A leucine at the end of a helix lay in the middle of the binding site on the signal recognition particle 19 kDa protein from Thermoproteota. Around it were a small hydrophobic patch, several charged helix residues and the N-terminal loop. The binder was a nanobody. All structures and binding effects here were predicted, not measured, and may be mistaken.

Target sequence (possibly one domain of the protein): MSKEYRGRRIVLWPANIDSTLSRSEGRKIPLRDAVRKPRVEEIVEAANRLGLNPTVEEAAYPRSWWEQRKRVVVDKVGSKLNTLRMIAQEVKKLREERRRLGK

Starting nanobody: EVQLVESGGGVVQPGRSLRLSCAASGFTFSKYYMHWVRQAPGKGLEWIGYISYDGSTNYNPSLKSLVTISRDDSTNTLYLQMNSLRAEDTAIYYCAKGGYGGYGGSDGFGFRYWGKGTLVTVSS

The predicted pose of the binder on its target:
């Protein structure tokens, strides 16, 4: 019999997985795992495929508090680091799929 | 009704290998991402890895060399192969349903459905 699980939710800013940004600019995963200029829509699609129940919010970005930016709230799976890495990897996969289909 | 039933756990000696199974029903298994997670006694949940609908995998880097996830869509079964088991691998192992791999089909409740778990004890 299956059991219901609801873990904690975490906030993912696109900068957290962006390979064009330094850690001081907001990247939280290793550069090798990061994705170049990820879009919120890509993060949402990746998180949906992973089953992480994404929602999009607008909020002041911590590194530039004067700017309102979109962020994605997802279910945490294990550690926040692992959750961020799996989303970044899935964005890479989605980009590869789109490229193969001539996009 | 979505059902996930893990099996294959038990007591094993350190250094041995073990393959866990997860029998799935109540959804179109071949279209969904699937995850393995574990929880050691007194510890928080640890993600092991996932496998996509197309068979591609992604693993927790700390476990990558020790585990392999596979799926058999003809029998609706998810597998976790674990090698060179250590005492620290003692845990309850769970499979969990991920999301739909196609467009527009996500139910948004990935880790809502997972099994009761199977206990693996690594002890001499």

Numbering ran sequentially along each chain, without an antibody scheme. The central leucine, target L50, lay against binder Y33 and Y50, which both hydrogen-bonded to target E90. Binder W47 and F111 covered the patch formed by target L52, V77 and M86, while binder R112 and W114 paired backbones with target Y5 and K3. Each variant was built on and compared with the reference, the best design so far, beginning with this nanobody.

## Variant 1: Y53G, R112Y

Y53G with R112Y was predicted to be deleterious. In CDR3, Y112 only grazed target K3, E4 and Y5, losing arginine's backbone hydrogen bond to Y5. In CDR2, glycine gave up faint contact with target R49 and E97, and nearby binder D54 and S56 lost their links to target K93. Either mutation could have been responsible, and neither was kept.

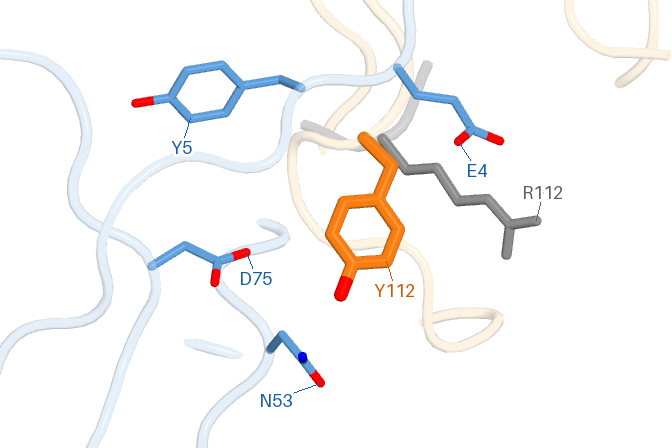
Binder R112Y near target E4, Y5, N53 and D75, with the old side chain gray, the new one orange and target residues blue. Each close-up shows one of several predicted models, with close polar atoms joined by dashes; the description keeps to bonds found in a majority of the models.

## Variant 2: G98L, F111E

The CDR3 pair G98L and F111E was computed to be strongly unfavorable. Binder G98 had skimmed target R49, L50 and G51, and F111 had rested on target L52 and V77. No reliable pose emerged, so crowding by leucine and a charge on the hydrophobic patch remained conjectures.

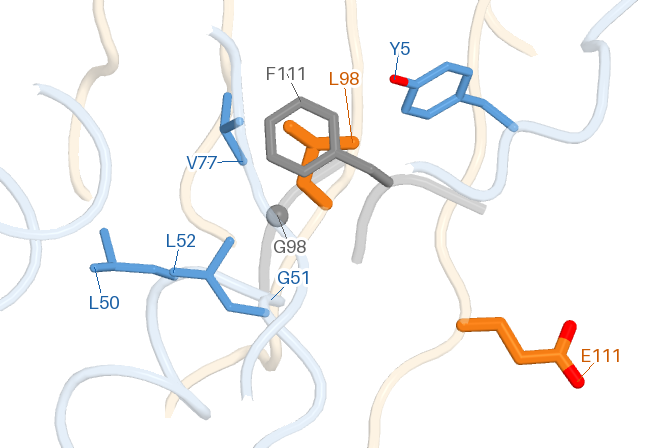
F111E and G98L laid onto the reference pose, near target Y5, L50, G51, L52 and V77.

## Variant 3: F111N, R112K

Together, F111N and R112K were predicted to be beneficial. Binder position 111 left target L52 and V77, its new amide hydrogen-bonding to target E4. K112 kept the backbone bond to target Y5 and also leaned against that residue. A closer hold on the N-terminal loop may have outweighed the loss of hydrogen bonds from binder S52 and S56 to target K93. This variant became the reference.

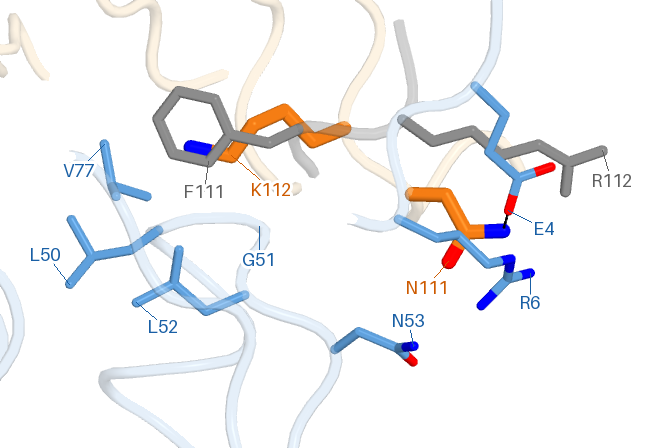
F111N and R112K near target E4, L52, N53 and V77, with the old binder laid onto the new pose.

## Variant 4: Y33D, Y50V

Combining Y33D with Y50V was predicted to be very harmful. These tyrosines, in CDR1 and CDR2, had each covered target L50 and hydrogen-bonded to E90. The variant could not be placed with confidence, but both replacements were probably too short to do both jobs, and aspartate may have repelled the glutamate.

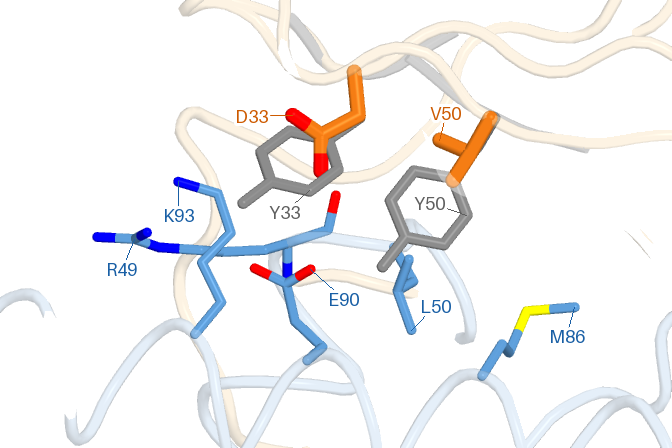
Y33D and Y50V laid onto the reference pose, near target R49, L50, M86 and E90.

## Variant 5: H35Y, Y100F

H35Y plus Y100F was computed to be highly unfavorable. In CDR1, Y35 preserved histidine's hydrogen bond to the target L50 backbone and added packing against L50 and M86. In CDR3, F100 lost only marginal contact with target N48 and R49. These contacts did not explain so large a penalty.

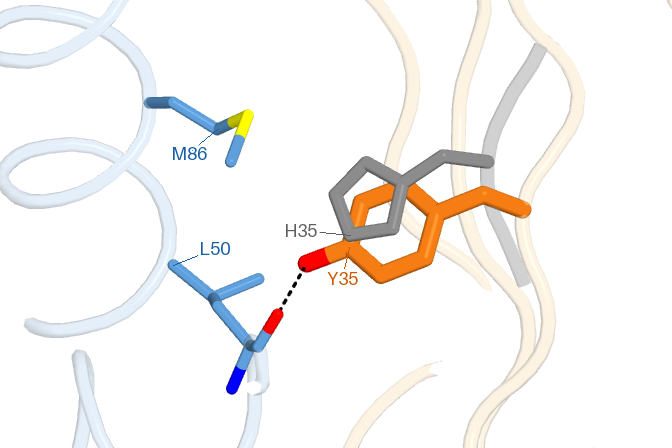
H35Y beside target L50 and M86.

## Variant 6: D54M, Y113D

The variant carrying D54M and Y113D was predicted to be strongly deleterious. Binder D54 in CDR2 had formed a salt bridge with target K93, despite the like charge of nearby E97, and Y113 in CDR3 had lain against target K3 and E4. Neither replacement held a steady contact, so the binder plausibly lost support in two places.

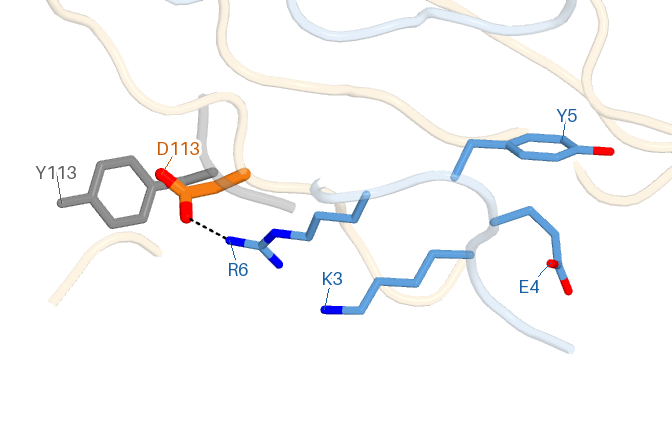
Y113D beside target K3, E4, Y5 and R6.

## Variant 7: Y50V, N58W

In CDR2, Y50V and N58W were jointly predicted to be harmful. Valine still touched target L50 but had no hydroxyl for E90. Binder position 58 traded contact with target Q89 for packing against N82, R85 and M86 and a hydrogen bond to N82. The pose shifted, and the binder G104 backbone reached target E45. These additions apparently did not make up for the original arrangement.

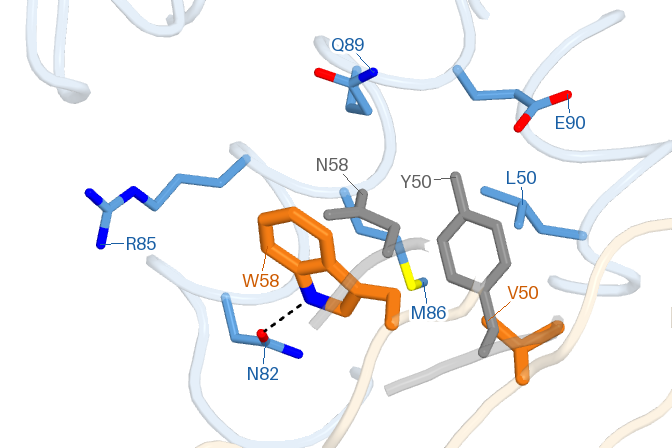
N58W and Y50V among target L50, N82, R85, M86, Q89 and E90.

## Variant 8: G99P, Y113H

G99P with Y113H was computed to be very unfavorable. Binder G99 in CDR3 had made a backbone hydrogen bond with target R49, and Y113 had met target K3 and E4. Proline restricts the backbone and lacks an amide hydrogen, which might have disrupted that bond, but there was no dependable pose to check.

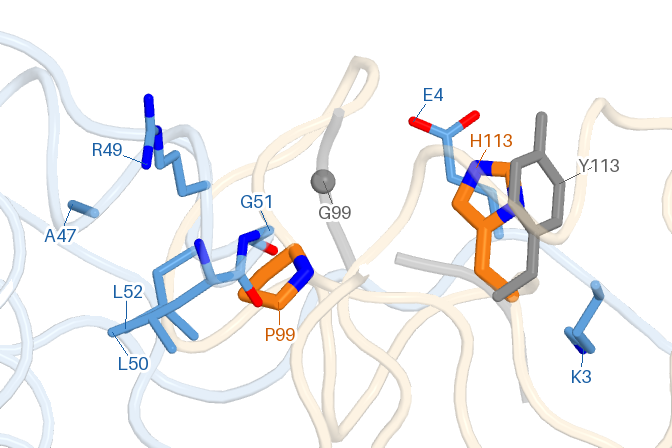
G99P and Y113H laid onto the reference pose, near target K3, E4, R49 and L50.

## Variant 9: Y53K, Y113R

Introducing Y53K and Y113R was predicted to be deleterious. Neither basic side chain found a lasting partner, although the tyrosines had been near target E97 and E4, respectively. Binder Y53 had made little contact, so losing Y113's packing against target K3 and E4 seemed the likelier cost.

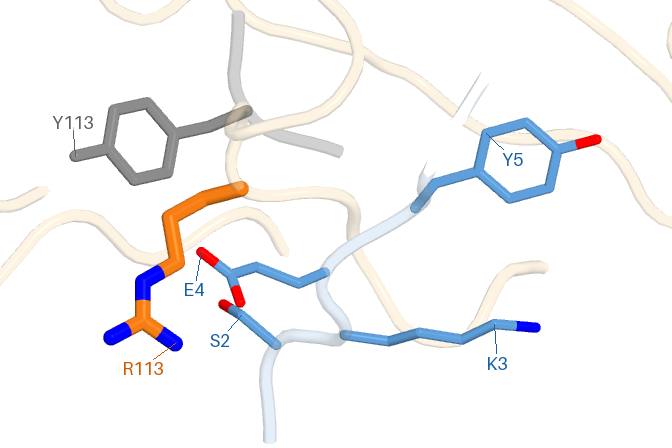
Y113R beside target S2, K3, E4 and Y5.

## Variant 10: G98N, Y113K

G98N and Y113K together were predicted to be severely harmful. The binder's placement was left uncertain. Asparagine may have lacked room where glycine had approached target R49, L50 and G51, and lysine may have been a poor substitute for a ring beside the positive target K3.

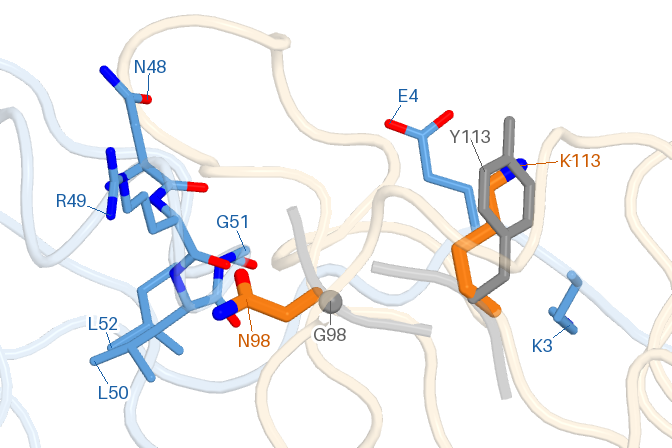
G98N and Y113K laid onto the reference pose, near target K3, E4, R49, L50 and G51.

## Variant 11: Y33W, G99D

Pairing Y33W with G99D was computed to be strongly unfavorable. Both original residues had engaged target R49, and Y33 had also reached L50 and E90. No trustworthy pose was found. Tryptophan's bulk and missing hydroxyl, or a side chain at the closely apposed glycine, could have spoiled the fit.

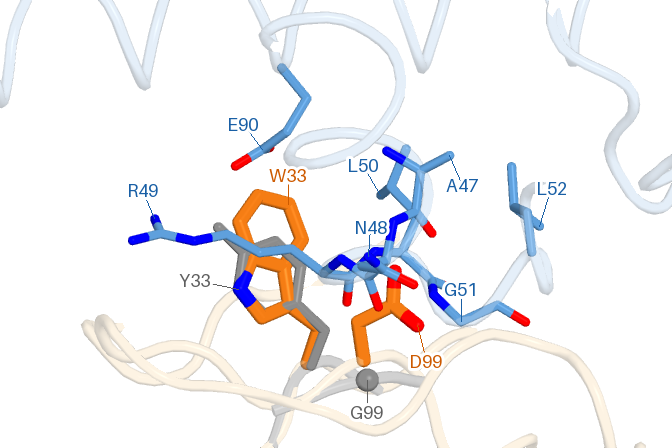
Y33W and G99D laid onto the reference pose, near target N48, R49, L50 and E90.

## Variant 12: S52D, Y113K

S52D alongside Y113K was predicted to be highly deleterious. Binder S52 in CDR2 had only brushed target K93. Aspartate could in principle pair with that lysine, but the complex was too uncertain to show it. Removing Y113 from target K3 and E4 was again a possible cause.

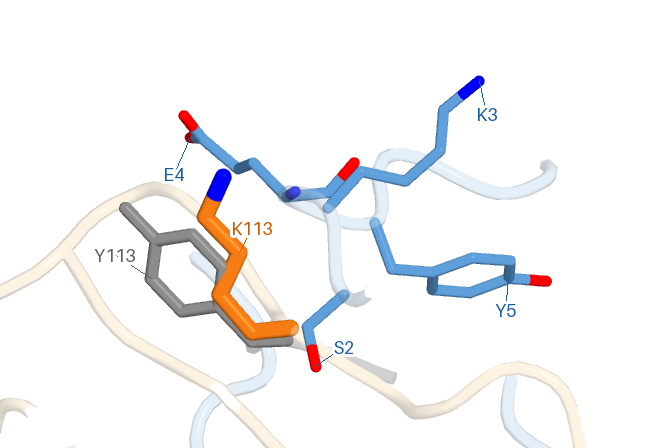
Y113K laid onto the reference pose, beside target S2, K3, E4 and Y5.

## Variant 13: Y50L, K112Q

The combination of Y50L and K112Q was predicted to be very harmful. The binder's new leucine met target M86, giving up tyrosine's contacts with target L50 and E90. Q112 lost the backbone bond to target Y5 and scarcely reached it. Binder S52 and S56 regained hydrogen bonds to target K93, seemingly too little compensation.

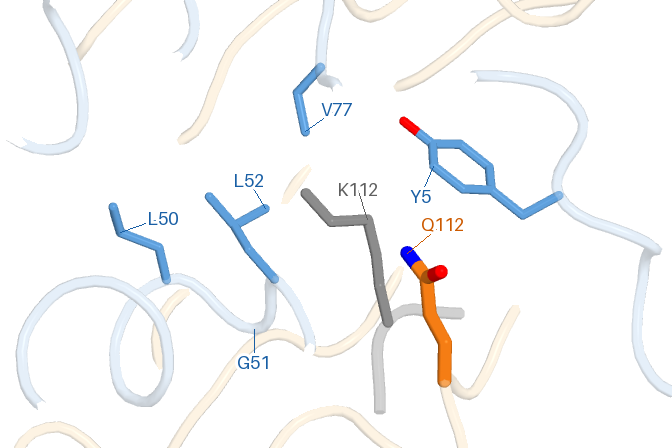
K112Q near target Y5, L50, G51, L52 and V77.

## Variant 14: S52W, Y100E

S52W with Y100E was computed to be highly unfavorable. Both sites had made only light contact, binder S52 with target K93 and binder Y100 with target N48 and R49. Tryptophan might have crowded CDR2, but without a credible pose the contacts offered no explanation.

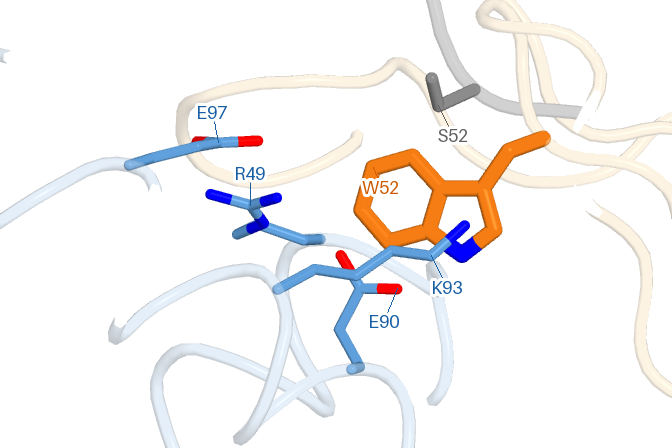
S52W near target R49, E90, K93 and E97.

## Variant 15: Y33D, N58I

Y33D, this time with N58I, was predicted to be strongly deleterious. Binder N58 had touched target Q89, whereas Y33 had spanned target R49, L50 and E90. The new contacts could not be resolved. Every variant that replaced Y33 shared this result, implicating that tyrosine without isolating it.

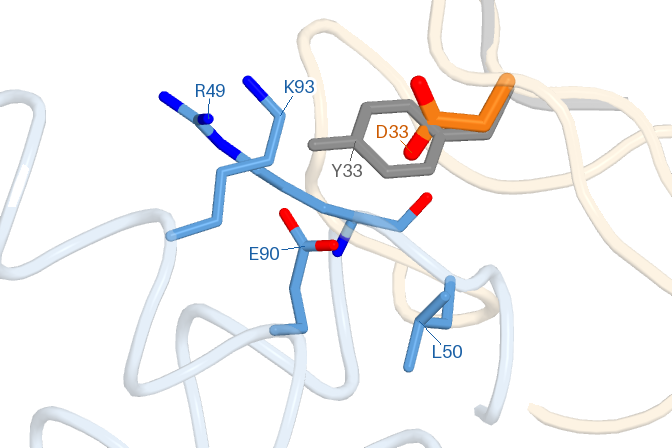
Y33D laid onto the reference pose, near target R49, L50, E90 and K93.

## Variant 16: G98M, K112G

Within CDR3, G98M plus K112G was predicted to be severely harmful. No convincing pose formed. Methionine may have crowded the helix end around target L50, as suspected for leucine and asparagine at this position. Glycine at binder position 112 may have loosened the backbone that had paired with target Y5.

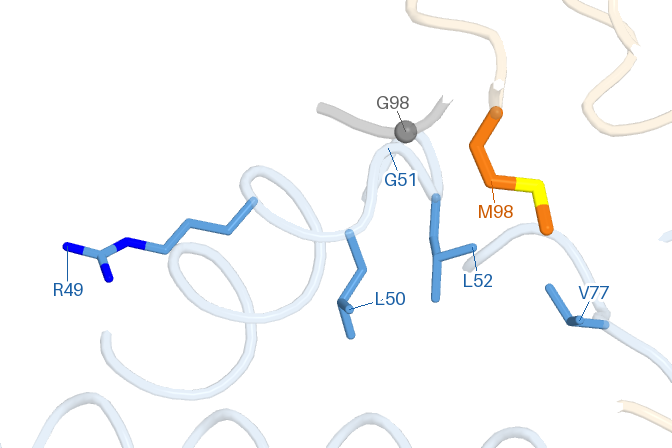
G98M near target R49, L50, G51, L52 and V77.

## Variant 17: N111I, K112R

N111I with K112R was predicted to be helpful. Binder position 111 left target E4 and settled against G51, L52, D75 and V77, adding a backbone hydrogen bond with G51. The branched hydrophobic side chain plausibly suited this patch. R112 kept the backbone bond to target Y5, contacted N53 and formed a salt bridge with D75, though close to the positive target R9. Framework L45 also gained contact with target G78. Both mutations were kept.

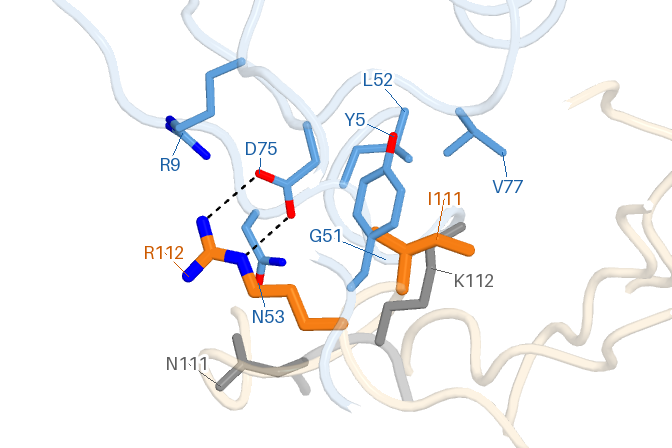
K112R and N111I among target Y5, R9, G51, L52, N53, D75 and V77.

## The resulting design

Variant 17 was the best overall, with a moderately confident predicted interface. Because position 112 had returned to arginine, it differed from the start only by F111I, which was therefore computed to be favorable on its own.

Final nanobody: EVQLVESGGGVVQPGRSLRLSCAASGFTFSKYYMHWVRQAPGKGLEWIGYISYDGSTNYNPSLKSLVTISRDDSTNTLYLQMNSLRAEDTAIYYCAKGGYGGYGGSDGFGIRYWGKGTLVTVSS

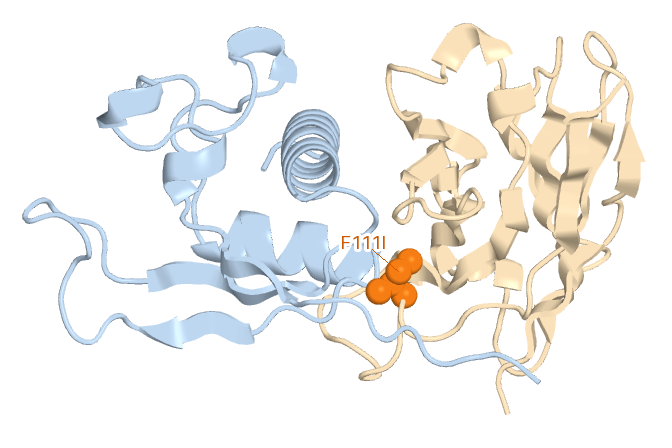
The whole final complex, with the target pale blue, the binder pale orange and the F111I side chain as orange spheres.

## What the predictions favored

At binder position 111, the predictions favored isoleucine against target L52 and V77, with its backbone bonded to G51. Fit probably mattered more than hydrophobicity alone, since the asparagine variant also outranked the phenylalanine start. Position 112 did best with arginine or lysine, long basic residues that preserved backbone pairing with target Y5.

The other preferences were less certain, because they came from paired mutations. The predictions favored tyrosines at binder positions 33 and 50, offering rings to target L50 and hydroxyls to E90, and glycines at 98 and 99 beside the helix end. They also favored keeping binder H35, the acidic D54 opposite target K93, and Y113, although that tyrosine was not among the final contacts. Framework L45, W47 and W114 supplied hydrophobic packing and were never varied.

The changes to avoid were side chains on those glycines, replacement of the tyrosines facing target L50, and new bulk or charge that came at the expense of established contacts.